The site on this glutathione binding-like protein from Pseudomonadota mixes greasy helical surface with charged side chains and an exposed loop. How can a nanobody cover the nonpolar parts without stranding the polar ones? No binding was measured, and every structure and outcome here is a computed prediction.

Target sequence: KPTAEQDLLNYRYFMHFAEGSAMPPLVMKLVFNKVKRAPMPFFVKPIAKGIADKVLGSFVQPNIDAQLKFVEGELSARPWFAGAEFSAADVQMSFAAEAWAARSGAIEQYPKLKDFLARIHARPAYKKALERGGPYDLMS

Starting nanobody: QVQLQESGGGLVQAGGSLRLSCAASGSSISNYYITWYRQAPGKQREWVATMLISGVTFYASSVEGRFTLSRDNAKNTVYLQMNSLKPEDTAVYYCNLKDFFGDYWGQGTQVTVSS

Here is the predicted structure of the unmutated complex.
Amino acid sequence: KPTAEQDLLNYRYFMHFAEGSAMPPLVMKLVFNKVKRAPMPFFVKPIAKGIADKVLGSFVQPNIDAQLKFVEGELSARPWFAGAEFSAADVQMSFAAEAWAARSGAIEQYPKLKDFLARIHARPAYKKALERGGPYDLMS
Amino acid sequence: QVQLQESGGGLVQAGGSLRLSCAASGSSISNYYITWYRQAPGKQREWVATMLISGVTFYASSVEGRFTLSRDNAKNTVYLQMNSLKPEDTAVYYCNLKDFFGDYWGQGTQVTVSS
Repeated sequence: KPTAEQDLLNYRYFMHFAEGSAMPPLVMKLVFNKVKRAPMPFFVKPIAKGIADKVLGSFVQPNIDAQLKFVEGELSARPWFAGAEFSAADVQMSFAAEAWAARSGAIEQYPKLKDFLARIHARPAYKKALERGGPYDLMS
Repeated sequence: QVQLQESGGGLVQAGGSLRLSCAASGSSISNYYITWYRQAPGKQREWVATMLISGVTFYASSVEGRFTLSRDNAKNTVYLQMNSLKPEDTAVYYCNLKDFFGDYWGQGTQVTVSS
């Protein structure tokens, strides 16, 4: 069983991970997908698509996949991100995990992450967090 | 650009039922957290129900067991089935779609429950 010191280190790490590591590649995926659909001259479209697809395939998606593999490994070792007990780090990570699932469809390849989402959504504390203002207020 | 249009509100007697609809265009509703909020005159906006991107639903304690949130992805439409309506359910009901990057709101639909 991890010490309280180790649980605190994991807590701090995953609070930062949810905000600082998970969001940038999701933003980049959104931006480059918008570039592909932007209005432009017809002869520019294949070039813009080619560049966007290369960035998405060579940098953005591999970063997302690496993050998914990392968090899957963490959840294989521990029931919650900070340790044996549920914490606020898990709530923050749940929003990142749902964004990954919505944007990639890859969640089926990560059974521990899928199980984590099922477990956190079943907790009364999660509903109480939503009662404060729903996703609009919680994700702002 | 996502556009939302609510419908289905109206006047109903206590104990009655209404089904609110929120039709979306411009993007698939399956990409968003889906929430109904309500606001009575002079009161703060109140959270009513949320469907997570996965489809799992949560309800405010005041409506649980009476309201059911659902979606039809083929019609790109969200529904709020409201049963056993009470006068305190009287409010303007708003549909909200939210993701990490932004949010969209409908114009609202009035629900009035008479005693």

Numbering runs sequentially along each chain, without antibody conventions. Changes are always in the binder, and each variant is compared with the template, the best design so far.

## Variant 1

Problem: Does L52P, in CDR2, hurt or help binding?

Solution: It hurts predicted binding badly. L52 rests against target E98, H121 and Y126; with proline, no reliable complex emerges. Lost bulk or a constrained backbone could be responsible in this template, which stays.

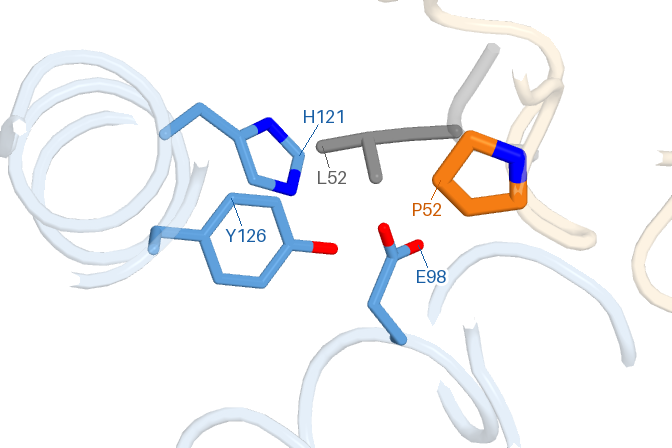
L52P near target E98, H121 and Y126, with the old side chain gray, the new one orange and target residues blue. Only one of the repeated predictions is pictured each time, with dashes for its possible hydrogen bonds; only those that persist from model to model count as bonds in the text.

## Variant 2

Problem: Are F58Y in CDR2, with D99N and F100Y in CDR3, bad news?

Solution: Yes, predicted binding suffers greatly, and the template stays. Binder F58 meets target H121, Y126 and L130, F100 meets M23, F95, A99 and M139, and D99 grazes M139. The variant finds no dependable fit. Burying new hydroxyls may be costly, but no change is isolated.

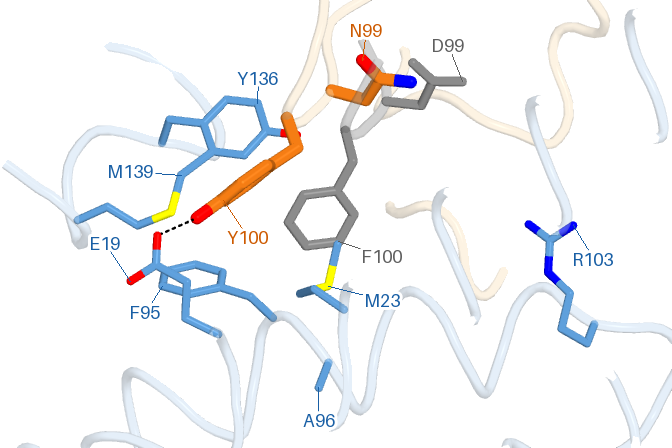
F100Y and D99N near target M23, F95 and M139.

## Variant 3

Problem: True or false: N31Y in CDR1, with L52G and F58I, weakens binding.

Solution: True, predicted binding collapses, leaving the template unchanged. Binder N31 only brushes target R103, but L52 and F58 both cover H121 and Y126. Shrinking both may explain why the docking becomes uncertain.

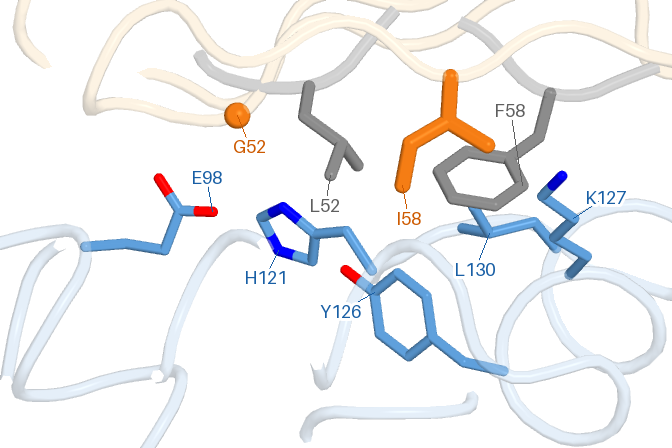
F58I and L52G near target H121, Y126 and L130.

## Variant 4

Problem: What happens with F101Y, in CDR3?

Solution: Predicted binding stays about level, so the template stands. F101 touches target V27 and L30; tyrosine touches M23, P24 and V27 and hydrogen-bonds to the E19 backbone. Gains and losses seem to cancel.

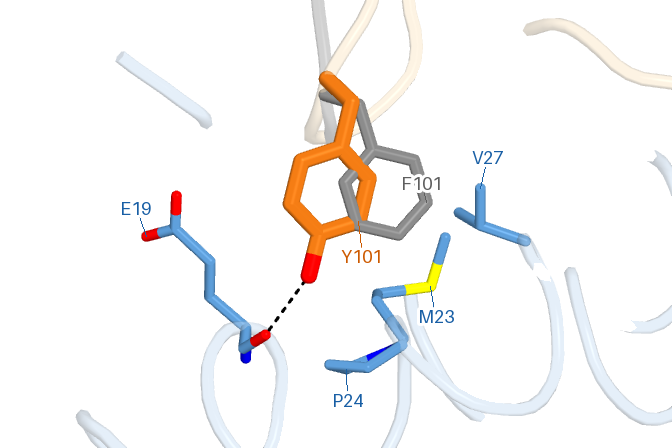
F101Y near target E19, M23, P24 and V27, with the old binder laid onto the new pose.

## Variant 5

Problem: Do N31D and I53L, in CDR1 and CDR2, hurt or help?

Solution: They help predicted binding and enter the template. Binder D31 now leans on target L30, while L53 trades A102 for E98 and A99. The whole nanobody shifts, and its K98 gains a hydrogen bond to the target's G133 backbone. Neither change can claim the credit alone.

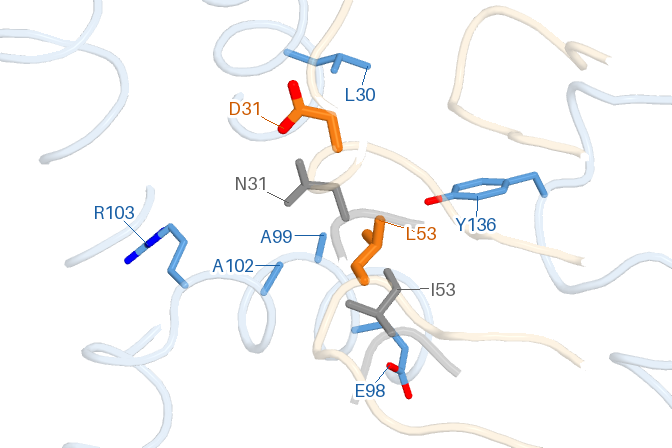
I53L and N31D near target L30, E98, A99 and R103.

## Variant 6

Problem: Are Y33V in CDR1, F58I and F101Y bad news?

Solution: Yes, predicted binding falls steeply, and we keep the template. Binder Y33 covers target P135 and Y136, F58 the patch around Y126, and F101 V27, L30 and V31. No convincing complex remains. F101Y was tolerated earlier, so suspicion falls on the two lost rings.

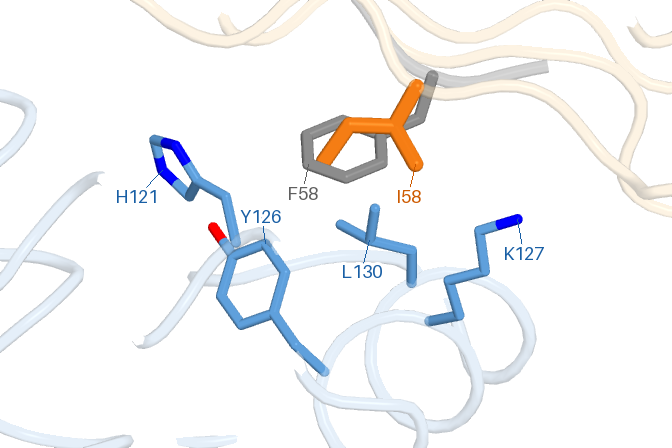
F58I near target H121, Y126 and L130.

## Variant 7

Problem: True or false: S27Q in CDR1, with T50M and S54V in CDR2, weakens binding.

Solution: True, predicted binding drops, and the template stays. Binder Q27 hydrogen-bonds to target K34, M50 adds P135, and V54 settles against E98, A101 and A102. However, binder W47 loses L130, L52 loses Y126 and K98 loses its G133 bond. Local gains apparently cost contacts elsewhere.

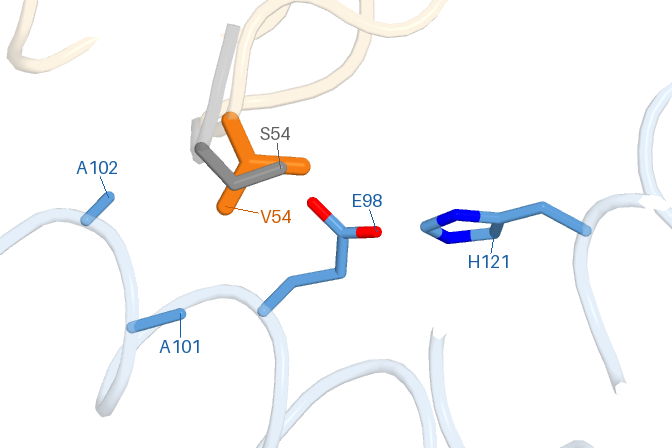
S54V near target E98, A101 and A102.

## Variant 8

Problem: What happens with Y59Q, in CDR2?

Solution: Predicted binding holds roughly steady, as does the template. Both residues hydrogen-bond to target K127 through their own backbone, so the side chain probably matters little.

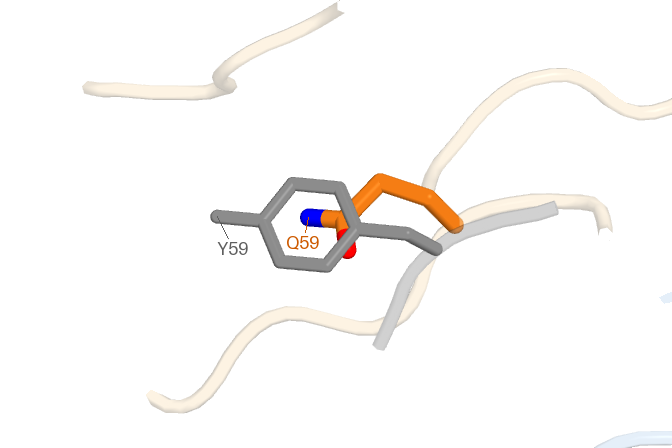
Y59Q, with no target residue close enough to draw.

## Variant 9

Problem: Do Y33M and F58M hurt or help?

Solution: They hurt predicted binding severely and are dropped. The rings lie against target P135 and Y136, and H121, Y126 and L130, respectively. With methionines, the nanobody cannot be placed reliably; flexible chains may replace flat rings poorly.

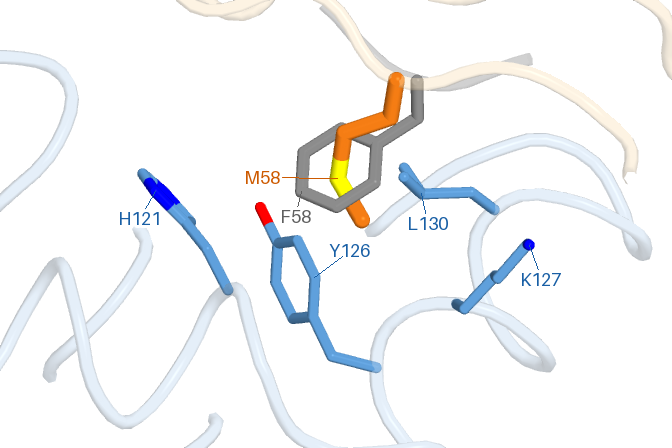
F58M near target H121, Y126 and L130.

## Variant 10

Problem: Are S27N and Y33F, both in CDR1, bad news?

Solution: Yes, predicted binding suffers, and the template stays. Binder position 27 still only grazes target K34. F33 keeps P135 but swaps Y136 for F95, while binder L53 loses A99 and F101 loses L30. The missing hydroxyl may matter, though it is not tested alone.

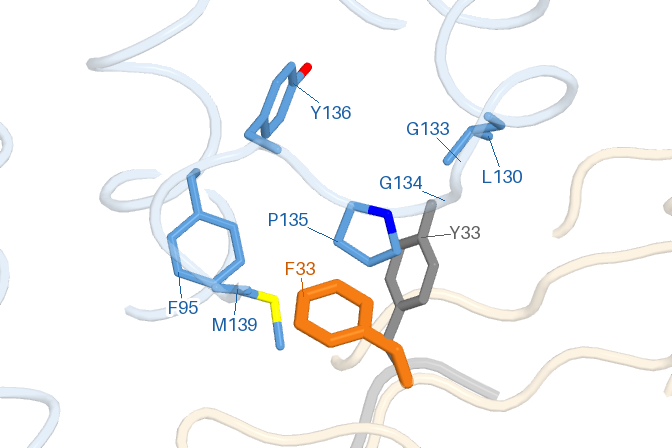
Y33F near target F95, P135 and Y136.

## Variant 11

Problem: True or false: S54T with D99W weakens binding.

Solution: False, predicted binding tightens, and both join the template. Binder D99 touches target L30 and forms a salt bridge with K34. Tryptophan gives up that bridge to span M23, L26, V27, L30 and R103, a largely greasy surface that plausibly suits a broad ring. Binder T54 meets A101 and A102, and Y33 regains a hydrogen bond to E98, so the credit remains with the pair.

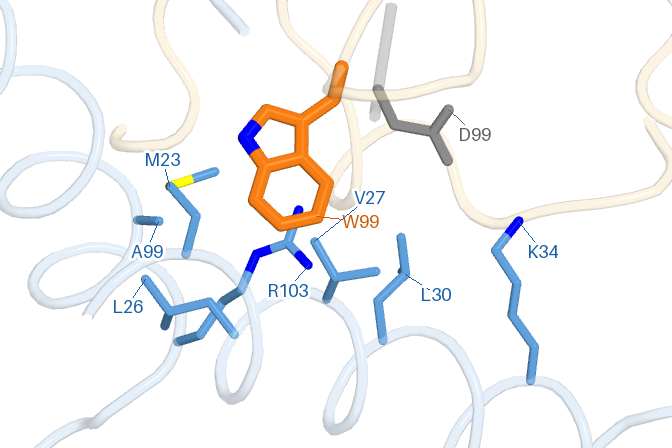
D99W near target M23, L26, V27, L30 and R103.

## Variant 12

Problem: What happens with L52P and V56P in CDR2, plus D103N in CDR3?

Solution: Predicted binding improves, and all three are carried forward. Binder P52 only skims the target, but P56, unlike the valine, reaches H121, which L52 had covered. Binder T54 gains a hydrogen bond to the E98 backbone; position 103 makes no lasting contact either way. L52P alone was very costly earlier, so its effect seems to depend on its surroundings.

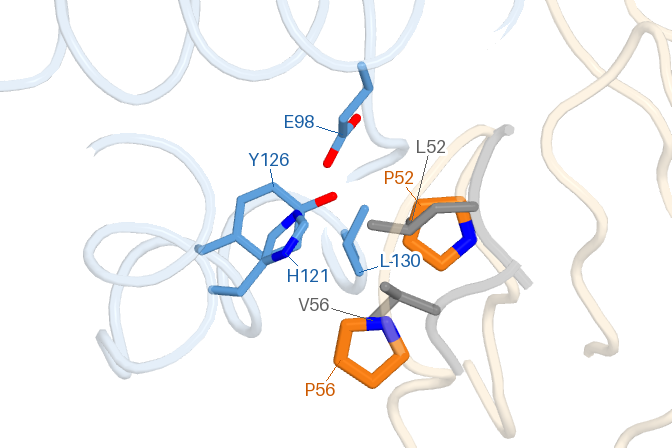
L52P and V56P near target E98, H121 and Y126.

## Variant 13

Problem: Do D31S and G55V, in CDR1 and CDR2, hurt or help?

Solution: They hurt predicted binding greatly and are discarded. Binder D31 now forms salt bridges with target K34 and R103, which serine cannot. G55 merely brushes H121, but valine might strain its loop. Either could explain the loss of a credible complex.

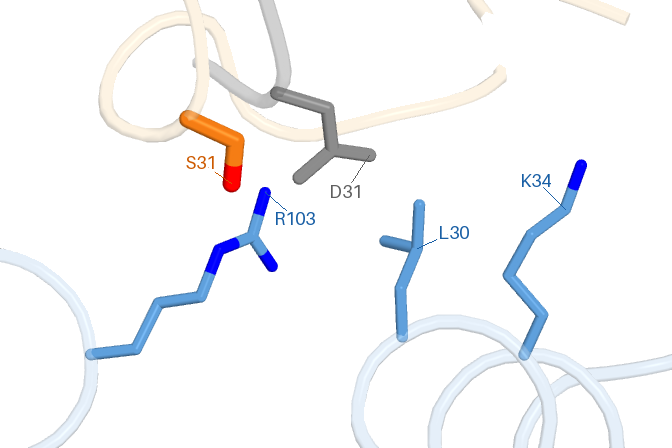
D31S near target L30, K34 and R103.

## Variant 14

Problem: Are Y33W and L53Y bad news?

Solution: Yes, predicted binding plunges, and the template stays. Binder Y33 sits among target F95, E98 and P135, and L53 against E98 and A99. No trustworthy arrangement survives, perhaps because larger rings crowd this spot.

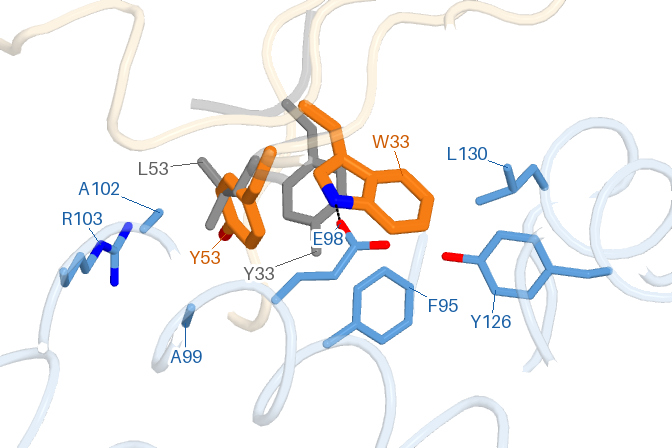
Y33W and L53Y near target F95, E98 and A99.

## Variant 15

Problem: True or false: T54S with F58L weakens binding.

Solution: False, predicted binding is roughly equal, and the template stands. Binder S54 still touches target E98 but loses A101 and the hydrogen bond. L58 keeps Y126 and L130, exchanging H121 for K127. A ring at 58 therefore seems dispensable here.

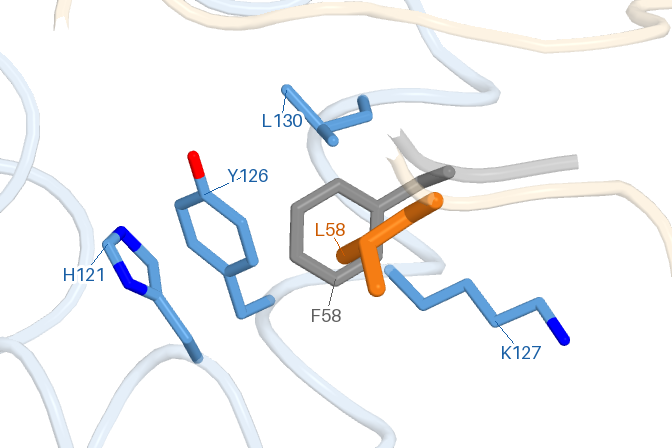
F58L near target H121, Y126, K127 and L130.

## Variant 16

Problem: What happens with F101I?

Solution: Predicted binding improves, and I101 enters the template. F101 by now touches only target V27, whereas isoleucine reaches V27, L30 and L138. Its compact, branched shape probably nests better among these aliphatic side chains.

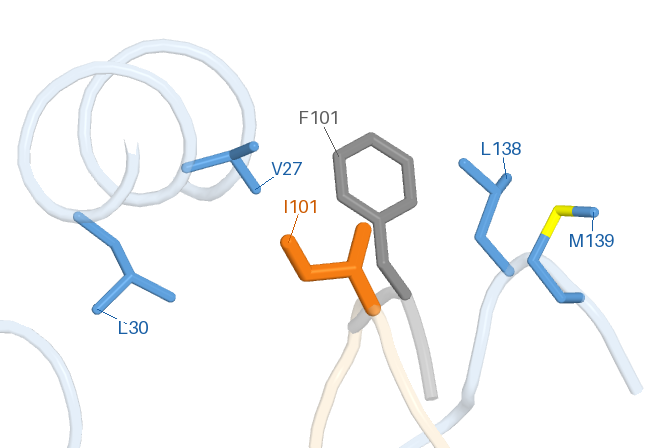
F101I near target V27, L30 and L138.

## Variant 17

Problem: Do S30D in CDR1 and N103K hurt or help?

Solution: They hurt predicted binding and are not kept. Binder D30 comes just within reach of target R103, and K103 turns a glancing contact with D137 into a salt bridge. However, binder K98 loses its hydrogen bond to the P135 backbone. The two lysines may compete around D137.

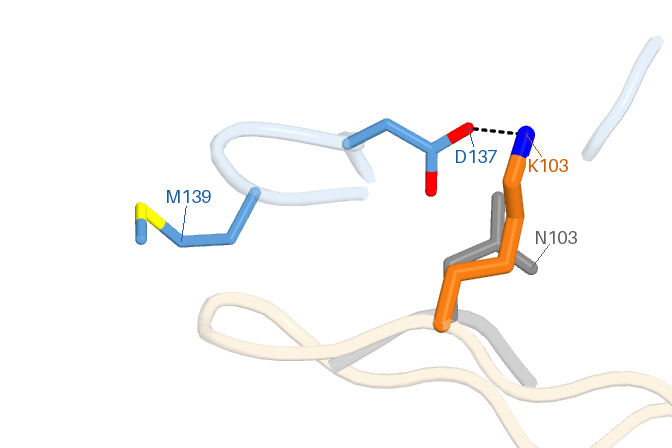
N103K near target D137 and M139.

## What the target wants

The best design is variant 16, predicted to bind far better than the start. It carries N31D, L52P, I53L, S54T, V56P, D99W, F101I and D103N.

Final nanobody: QVQLQESGGGLVQAGGSLRLSCAASGSSISDYYITWYRQAPGKQREWVATMPLTGPTFYASSVEGRFTLSRDNAKNTVYLQMNSLKPEDTAVYYCNLKWFIGNYWGQGTQVTVSS

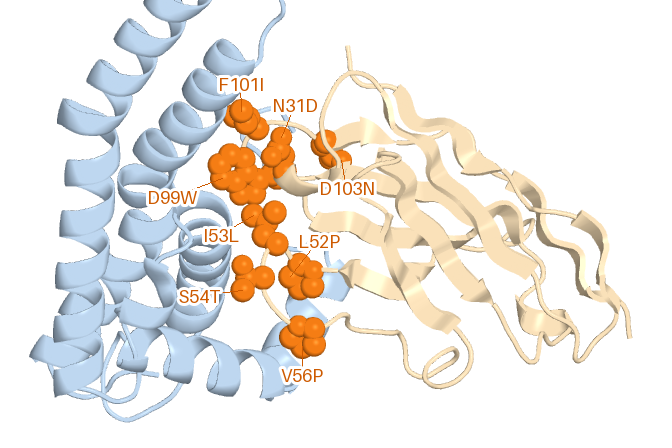
The final complex, with the target pale blue, the binder pale orange and changed side chains as orange spheres.

The predictions favor nonpolar CDR3 side chains, W99, F100 and I101, over target M23, V27, L30 and L138. They favor binder D31 between target K34 and R103, and binder K98 beside D137 and the loop backbone. Around target E98, they favor binder Y33, L53 and a small residue such as T54. Binder W47, P56 and phenylalanine or leucine at 58 cover the patch from target H121 to L130.

They disfavor the tested combinations that replace Y33, shrink L52 without other support, or remove the charge at 31 while enlarging G55. Extra polar contacts that displace K98's backbone hydrogen bonds also look like a poor trade.